Single-residue variants of a minibinder against an HTH arsR-type domain-containing protein

The target was a bacterial HTH arsR-type domain-containing protein.

Target sequence: MDEVFKALADASRRSLLDRLHARNGQTLLELCDGLAMTRQAVTKHLGILEDANLVTTLKHGREKLHYLNPVPIHEIGERWIRKFERSKLAALSELKRQLEKRDA

Starting binder sequence: SEGDVKKLNPEEKKELRAFADKELKKLVKMLDKIEEQMRKAREAGDEEELKRVKEKKEPLEDAIILAVLMLMSPEPELYIQGYEAAMAAVNQ

Predicted structure:
Amino acid sequence: MDEVFKALADASRRSLLDRLHARNGQTLLELCDGLAMTRQAVTKHLGILEDANLVTTLKHGREKLHYLNPVPIHEIGERWIRKFERSKLAALSELKRQLEKRDA
Amino acid sequence: SEGDVKKLNPEEKKELRAFADKELKKLVKMLDKIEEQMRKAREAGDEEELKRVKEKKEPLEDAIILAVLMLMSPEPELYIQGYEAAMAAVNQ
């Protein structure tokens, strides 16, 4: 989880994820096209995204294709939802306790 | 008393996301420092320090999650109040 947060804390890496979301299965050269970053910088960012499990790769012939893996992003959303549900249950428990006092 | 979240126009959403980007970078650096403190406490066998630092980590992770949600949601305004509350706890 912490590695995912660090990977997402860079606008360039988020831009690469947006590009893969729009068109999955791109080579390094395709991902570099139209970017202000050097090929070396894009390669480094892709490595960080792979280490965080935000990007996966598949060999297709002589080319390496990059794919967005949305699972870690989904887990972030779920972690917040679960925390909200626990807070909501605690609030409902307190409300029930207050109502029981009023009836007494 | 405020049941409704203020809707933001596209330019206001862009400004909120720019703010969230800046905050996320700062918060991740703070997380790195917290992780280092936890590592040192574990190596020293200092269970009291480890417990204290873990308690600081929780609101920081909440703030990070909310900053990410503001950056990635089509409706970032839904997360403003939660973010402010998490940052109040971080800044205590």

All structures and binding outcomes here were model predictions, and experiments might show otherwise.

After the swap D21W in the binder's first helix, predicted affinity for the target was far lower than that of the starting design, which served as the baseline. D21 had formed a salt bridge with target R14, whereas the tryptophan variant could not be placed on the target with confidence. Replacing a small acid with a large neutral ring probably removed an electrostatic anchor, and the swap was not kept.

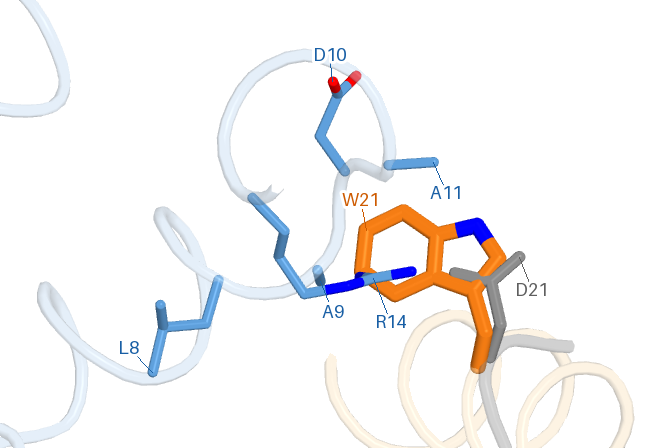
D21W laid onto the baseline pose near target A9, D10 and R14, with the old side chain in gray, the new one in orange and target residues in blue. The close-ups each come from a single predicted structure, whose polar contacts are dashed; the description keeps to bonds found in a majority of the models.

Predicted binding after L71Y, in the second helix, was far worse than that of the baseline. Binder L71 had rested against target R14, and with tyrosine no reliable arrangement of the complex emerged. Leucine can lie along the nonpolar stretch of an arginine side chain, and the longer, rigid tyrosine may not have fitted the same space. Leucine was retained.

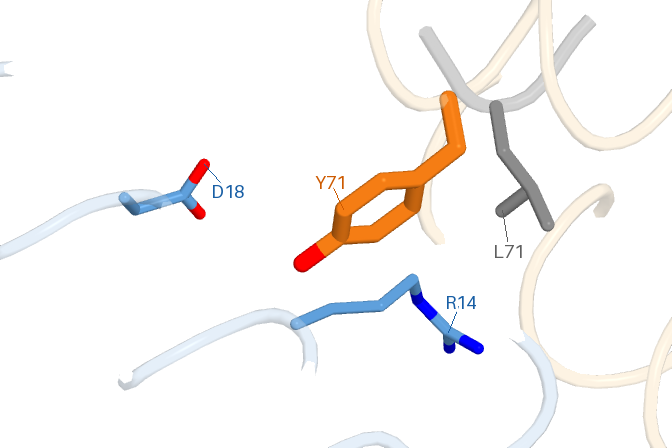
The L71Y swap beside target R14 and D18.

E61Q, also in the second helix, seemed to leave predicted affinity intact. Binder E61 had made a salt bridge with target R79 while lying close to the like charge of target D2. Glutamine instead formed a hydrogen bond to D2, and binder V28 lost its packing against target F5. Relief of the repulsion may have roughly balanced these losses, and the baseline stayed as it was.

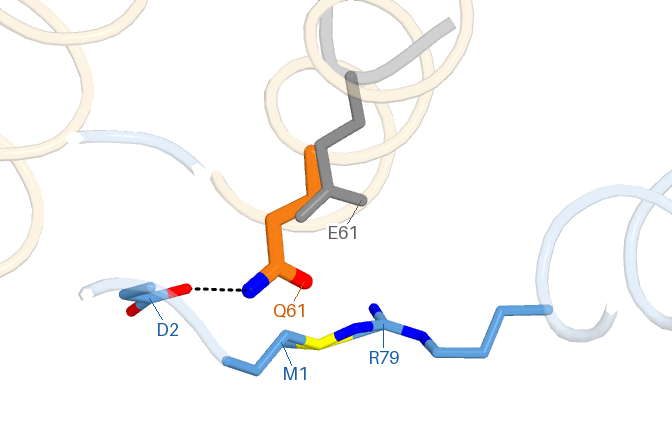
The E61Q swap with target M1, D2 and R79.

The swap D62I was made in the second helix, and the predicted outcome for binding was a steep decline. Binder D62 had both packed against target K83 and formed a salt bridge with it, but the variant's binding position was uncertain. Isoleucine offers nothing to a lysine's positive charge, which suggested that the ion pair mattered. The swap was set aside.

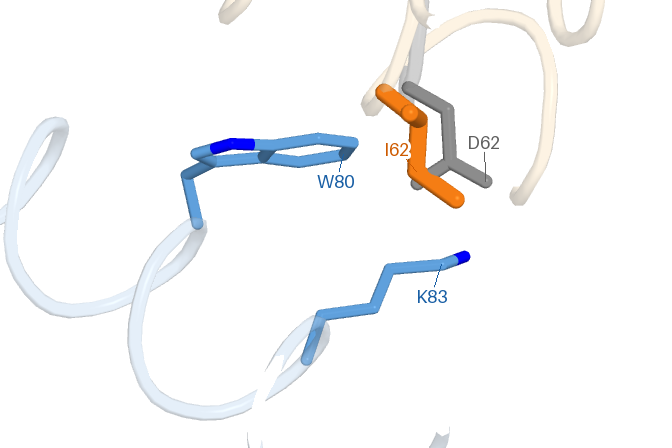
D62I superimposed on the baseline pose, with target W80 and K83.

In the D21Y variant, modelled recognition of the target was much poorer than in the baseline. Like tryptophan, tyrosine could not reproduce the salt bridge to target R14 and gave no trustworthy complex. Its hydroxyl was apparently no substitute for a carboxylate, although with both replacements being aromatic, lost charge could not be separated from added bulk. The binder kept D21.

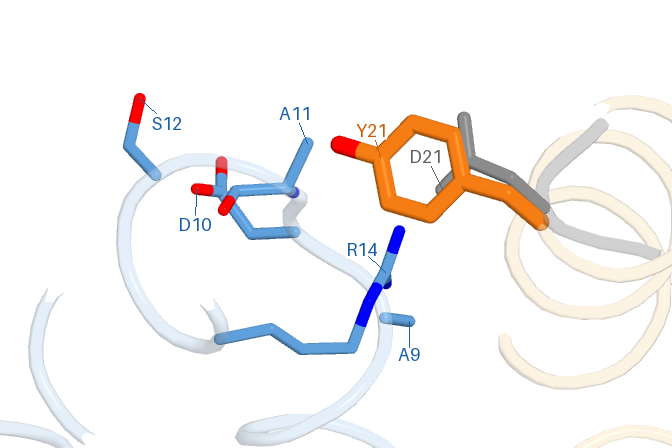
D21Y overlaid on the baseline pose, near target A9, D10, S12 and R14.

After E61W, computed affinity for the target was far lower. The glutamate had sat between target D2 and R79, and the tryptophan variant had no dependable placement. Because glutamine had removed the same charge without evident cost, the size or nonpolar character of the indole ring was a likelier cause than the missing salt bridge. The baseline was unchanged.

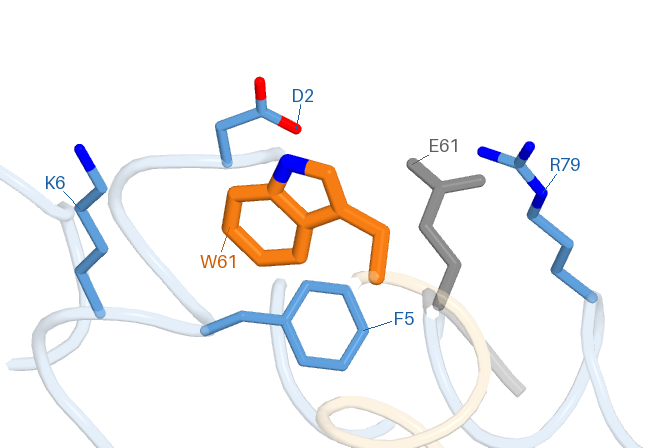
The E61W swap among target D2, F5, K6 and R79.

Binding after V28A, in the first helix, was predicted to be much worse than that of the baseline. Binder V28 had nestled among target F5, K6 and A9, and shortening it left the arrangement of the two proteins in doubt. Alanine lacks valine's branching methyl groups and probably left this patch underfilled, so valine stayed.

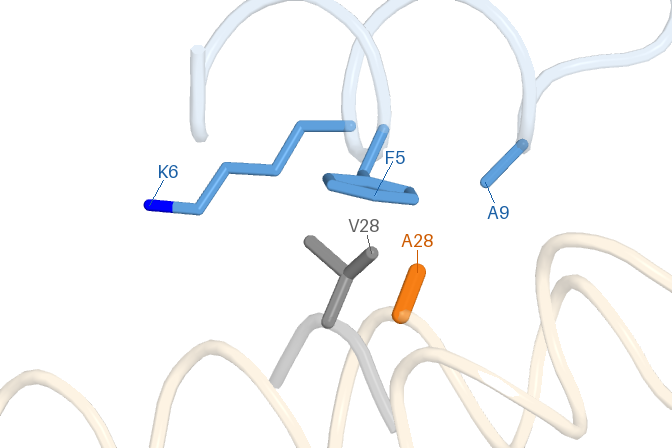
The V28A swap facing target F5, K6 and A9.

E35Q, further along the first helix, seemed to enhance predicted affinity. Binder E35 had formed a salt bridge with target K6 at the price of lying near the acidic target D2. Glutamine hydrogen-bonded to both, and binder V68 gained packing against target L8. A neutral amide can donate and accept hydrogen bonds, which plausibly suited neighbouring opposite charges better than an acid did. This variant became the baseline.

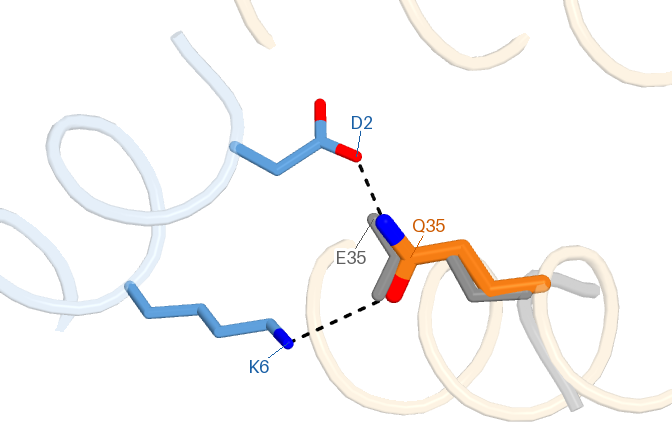
The E35Q swap with target D2 and K6.

The swap E61W was then made in the binder carrying Q35, and the computed outcome was a large decline in binding. In this baseline, E61 lay against target R79 and formed a salt bridge with it, still close to target D2. Tryptophan again yielded no convincing complex and was discarded, suggesting that its poor fit did not depend on the charge at binder position 35.

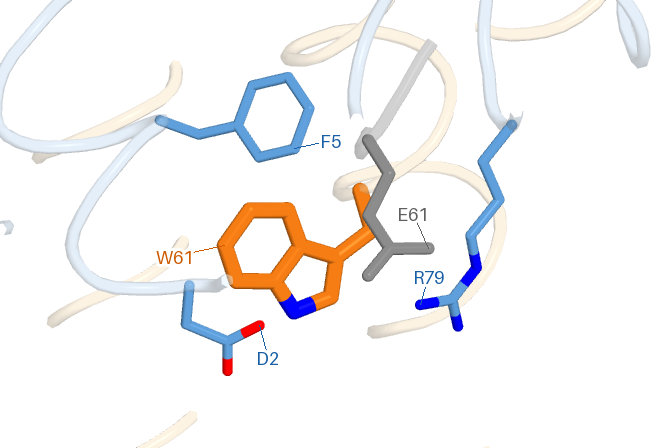
The E61W swap alongside target D2, F5 and R79.

In the I64Q variant, predicted recognition of the target was about equal to that of the baseline. Glutamine packed against target F5 from the second helix, as isoleucine had. Binder L24, K25 and V68 gained contacts with target L8, A9 and F5, respectively. Meanwhile binder V28 parted from target A9 and binder L31 from target D2, and binder Q35 lost its hydrogen bond to target K6. These shifts may have offset one another, and the swap was not carried forward.

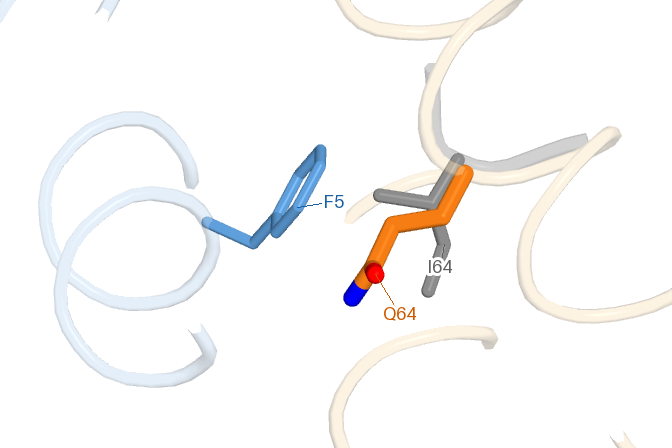
The I64Q swap next to target F5.

After I65E, in the second helix, predicted affinity for the target was higher. Binder I65 had packed against target F5, I76 and R79. Glutamate kept the F5 and I76 contacts, formed a salt bridge with R79, and both touched and hydrogen-bonded to target W80. Its methylene groups apparently served the nonpolar surface while its carboxylate satisfied the arginine and the indole NH.

Around this swap, binder L69 gained packing against target I76 and G77, and binder Y79 against target F84. The binder gave up the contact of L31 with target D2, the hydrogen bond of Q35 to target K6 and the salt bridge of E61 to target R79. The design carrying E35Q and I65E became the baseline.

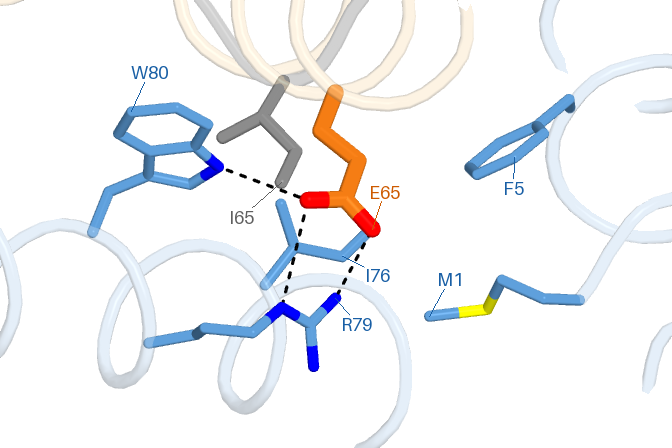
The I65E swap among target F5, I76, R79 and W80.

Modelled binding after K25V, in the first helix, was worse than that of the baseline. Both lysine and valine only grazed target A9, so the contacts did not explain the decline. Valine's weaker tendency to form helices was one possible cause. Lysine was retained.

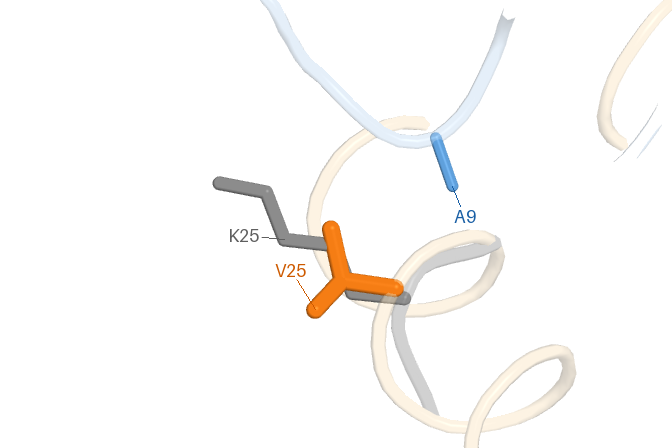
The K25V swap near target A9.

L78H, in the third helix, seemed to diminish predicted affinity. Binder L78 had brushed target F84, whereas histidine made no lasting contact. Binder Y79 moved from F84 to target W80, and binder D62 lost its packing against W80. Binder E65 exchanged its hydrogen bond to W80 for a salt bridge with target K83. This peripheral swap may thus have acted by disturbing other residues, and it was dropped.

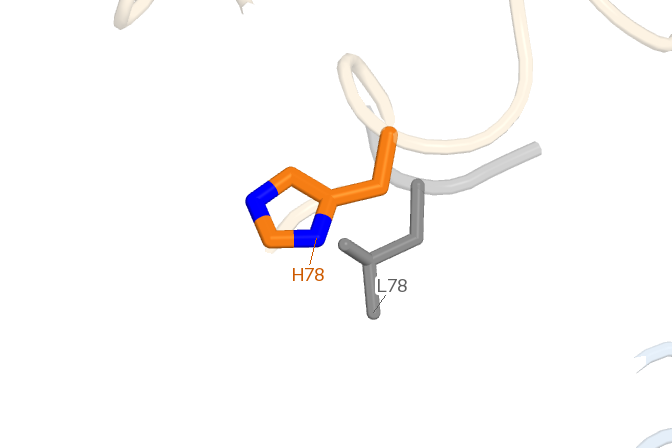
The L78H swap, with no target residue near enough to be drawn.

The swap I64M was made in the binder, and the predicted outcome for binding was a large improvement. Methionine packed against target F5, just as isoleucine had. Elsewhere, binder L31 regained its contact with target D2, binder Q35 recovered its hydrogen bond to target K6, and binder K57 formed a salt bridge with D2. A flexible, nonpolar chain may have fitted the phenyl ring better and let neighbouring residues settle. Glutamine, similar in length but polar, had brought no gain on an earlier baseline, so reach alone seemed insufficient. I64M joined the baseline.

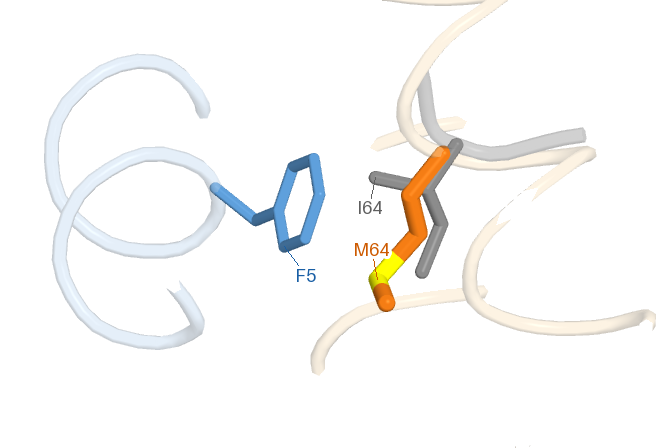
The I64M swap beside target F5.

In the E65L variant, computed recognition of the target was poorer than in the baseline. Leucine packed against target F5, I76 and R79, but lacked glutamate's salt bridge to R79 and its packing and hydrogen bond with target W80. Binder E61 resumed its pairing with R79, and nearby packing was gained in some places and lost in others. As with isoleucine, a purely nonpolar side chain appeared to satisfy only part of this site, and glutamate stayed.

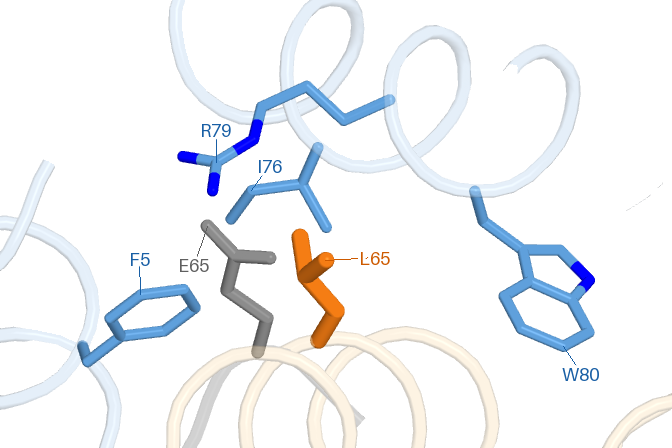
The E65L swap with target F5, I76, R79 and W80.

After K26R, in the first helix, expected affinity for the target was about the same. Neither side chain made a persistent contact with the target, and the swap preserved the positive charge, which probably explained its lack of effect. The baseline kept lysine.

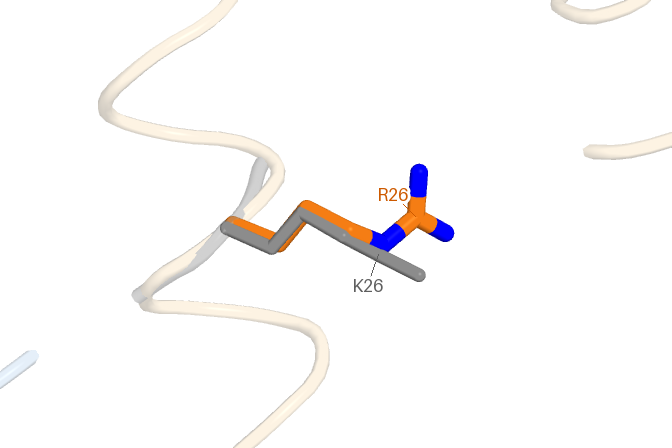
The K26R swap, with no target residue within drawing range.

Predicted binding after E65K was far worse than that of the baseline. Lysine still lay against target F5 and I76, but the salt bridge to target R79 and the interactions with target W80 were gone. Binder L69 also lost contact with target G77, while binder M72 reached target L8. Placing a positive charge near R79 plausibly explained why lysine fared worse than neutral leucine. The swap was rejected.

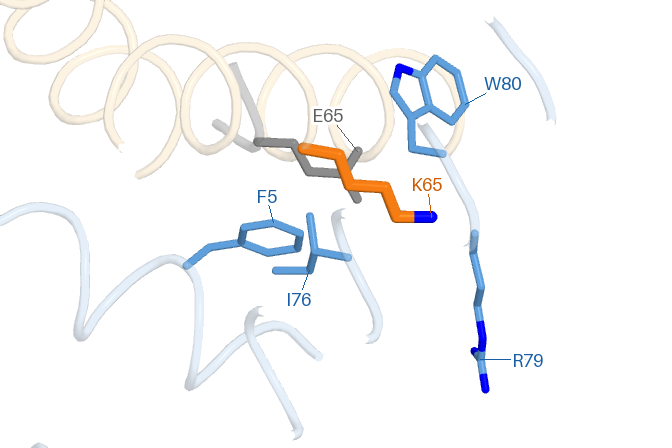
The E65K swap facing target F5, I76, R79 and W80.

D62I, repeated on the current baseline, seemed to diminish predicted affinity sharply. Isoleucine preserved the aspartate's packing against target W80 but lost its salt bridge with target K83, and binder E65 no longer packed against W80. Together with the earlier result, this suggested that nonpolar contact could not replace the charge pair at binder position 62. Aspartate was retained.

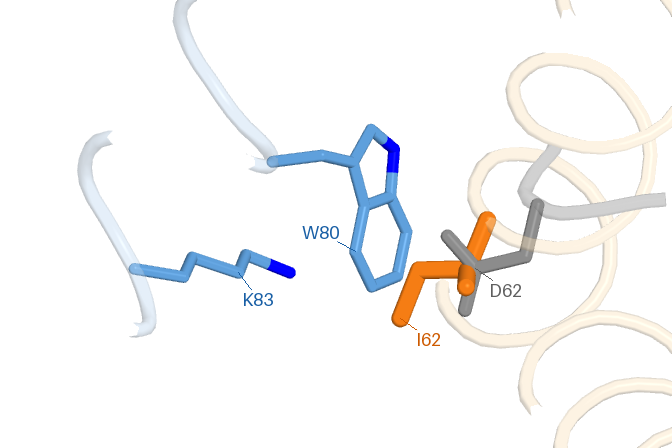
The D62I swap beside target W80 and K83.

The best design overall combined E35Q, I64M and I65E. It was predicted to bind far better than the starting design, and its interface was modelled with confidence.

Final binder sequence: SEGDVKKLNPEEKKELRAFADKELKKLVKMLDKIQEQMRKAREAGDEEELKRVKEKKEPLEDAMELAVLMLMSPEPELYIQGYEAAMAAVNQ

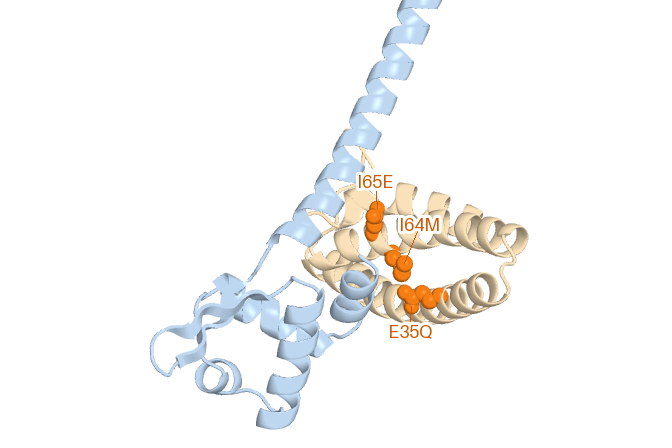
The whole final complex, with the target in pale blue, the binder in pale orange and the side chains changed by E35Q, I64M and I65E as orange spheres.

Taken together, the predictions favored a binder whose first two helices covered the target's nonpolar surface and matched the charges around it. At target F5, they favored valine over alanine at binder position 28 and a flexible, nonpolar methionine at 64. Binder L24, L66, V68, L69 and M72 extended the packing across target L8, A9, I73, I76 and W80, although these positions were not varied. Among the polar positions, they favored aspartate at 21 for target R14, with leucine at 71 against the same arginine, and aspartate at 62 for target K83. Glutamate was preferred at 65 for target R79 and W80, and neutral glutamine at 35 between target D2 and K6, whose charges were also met by binder K57 and D32, respectively.

The predictions disfavored large aromatic side chains at binder positions 21, 61 and 71, nonpolar replacements for the acids at 62 and 65, and, strongly, a positive charge at 65. Glutamine at 61 or 64 and arginine at 26 were tolerated without benefit. Marginal contact did not make a position free to change, since valine at 25 and histidine at 78 both lowered predicted affinity.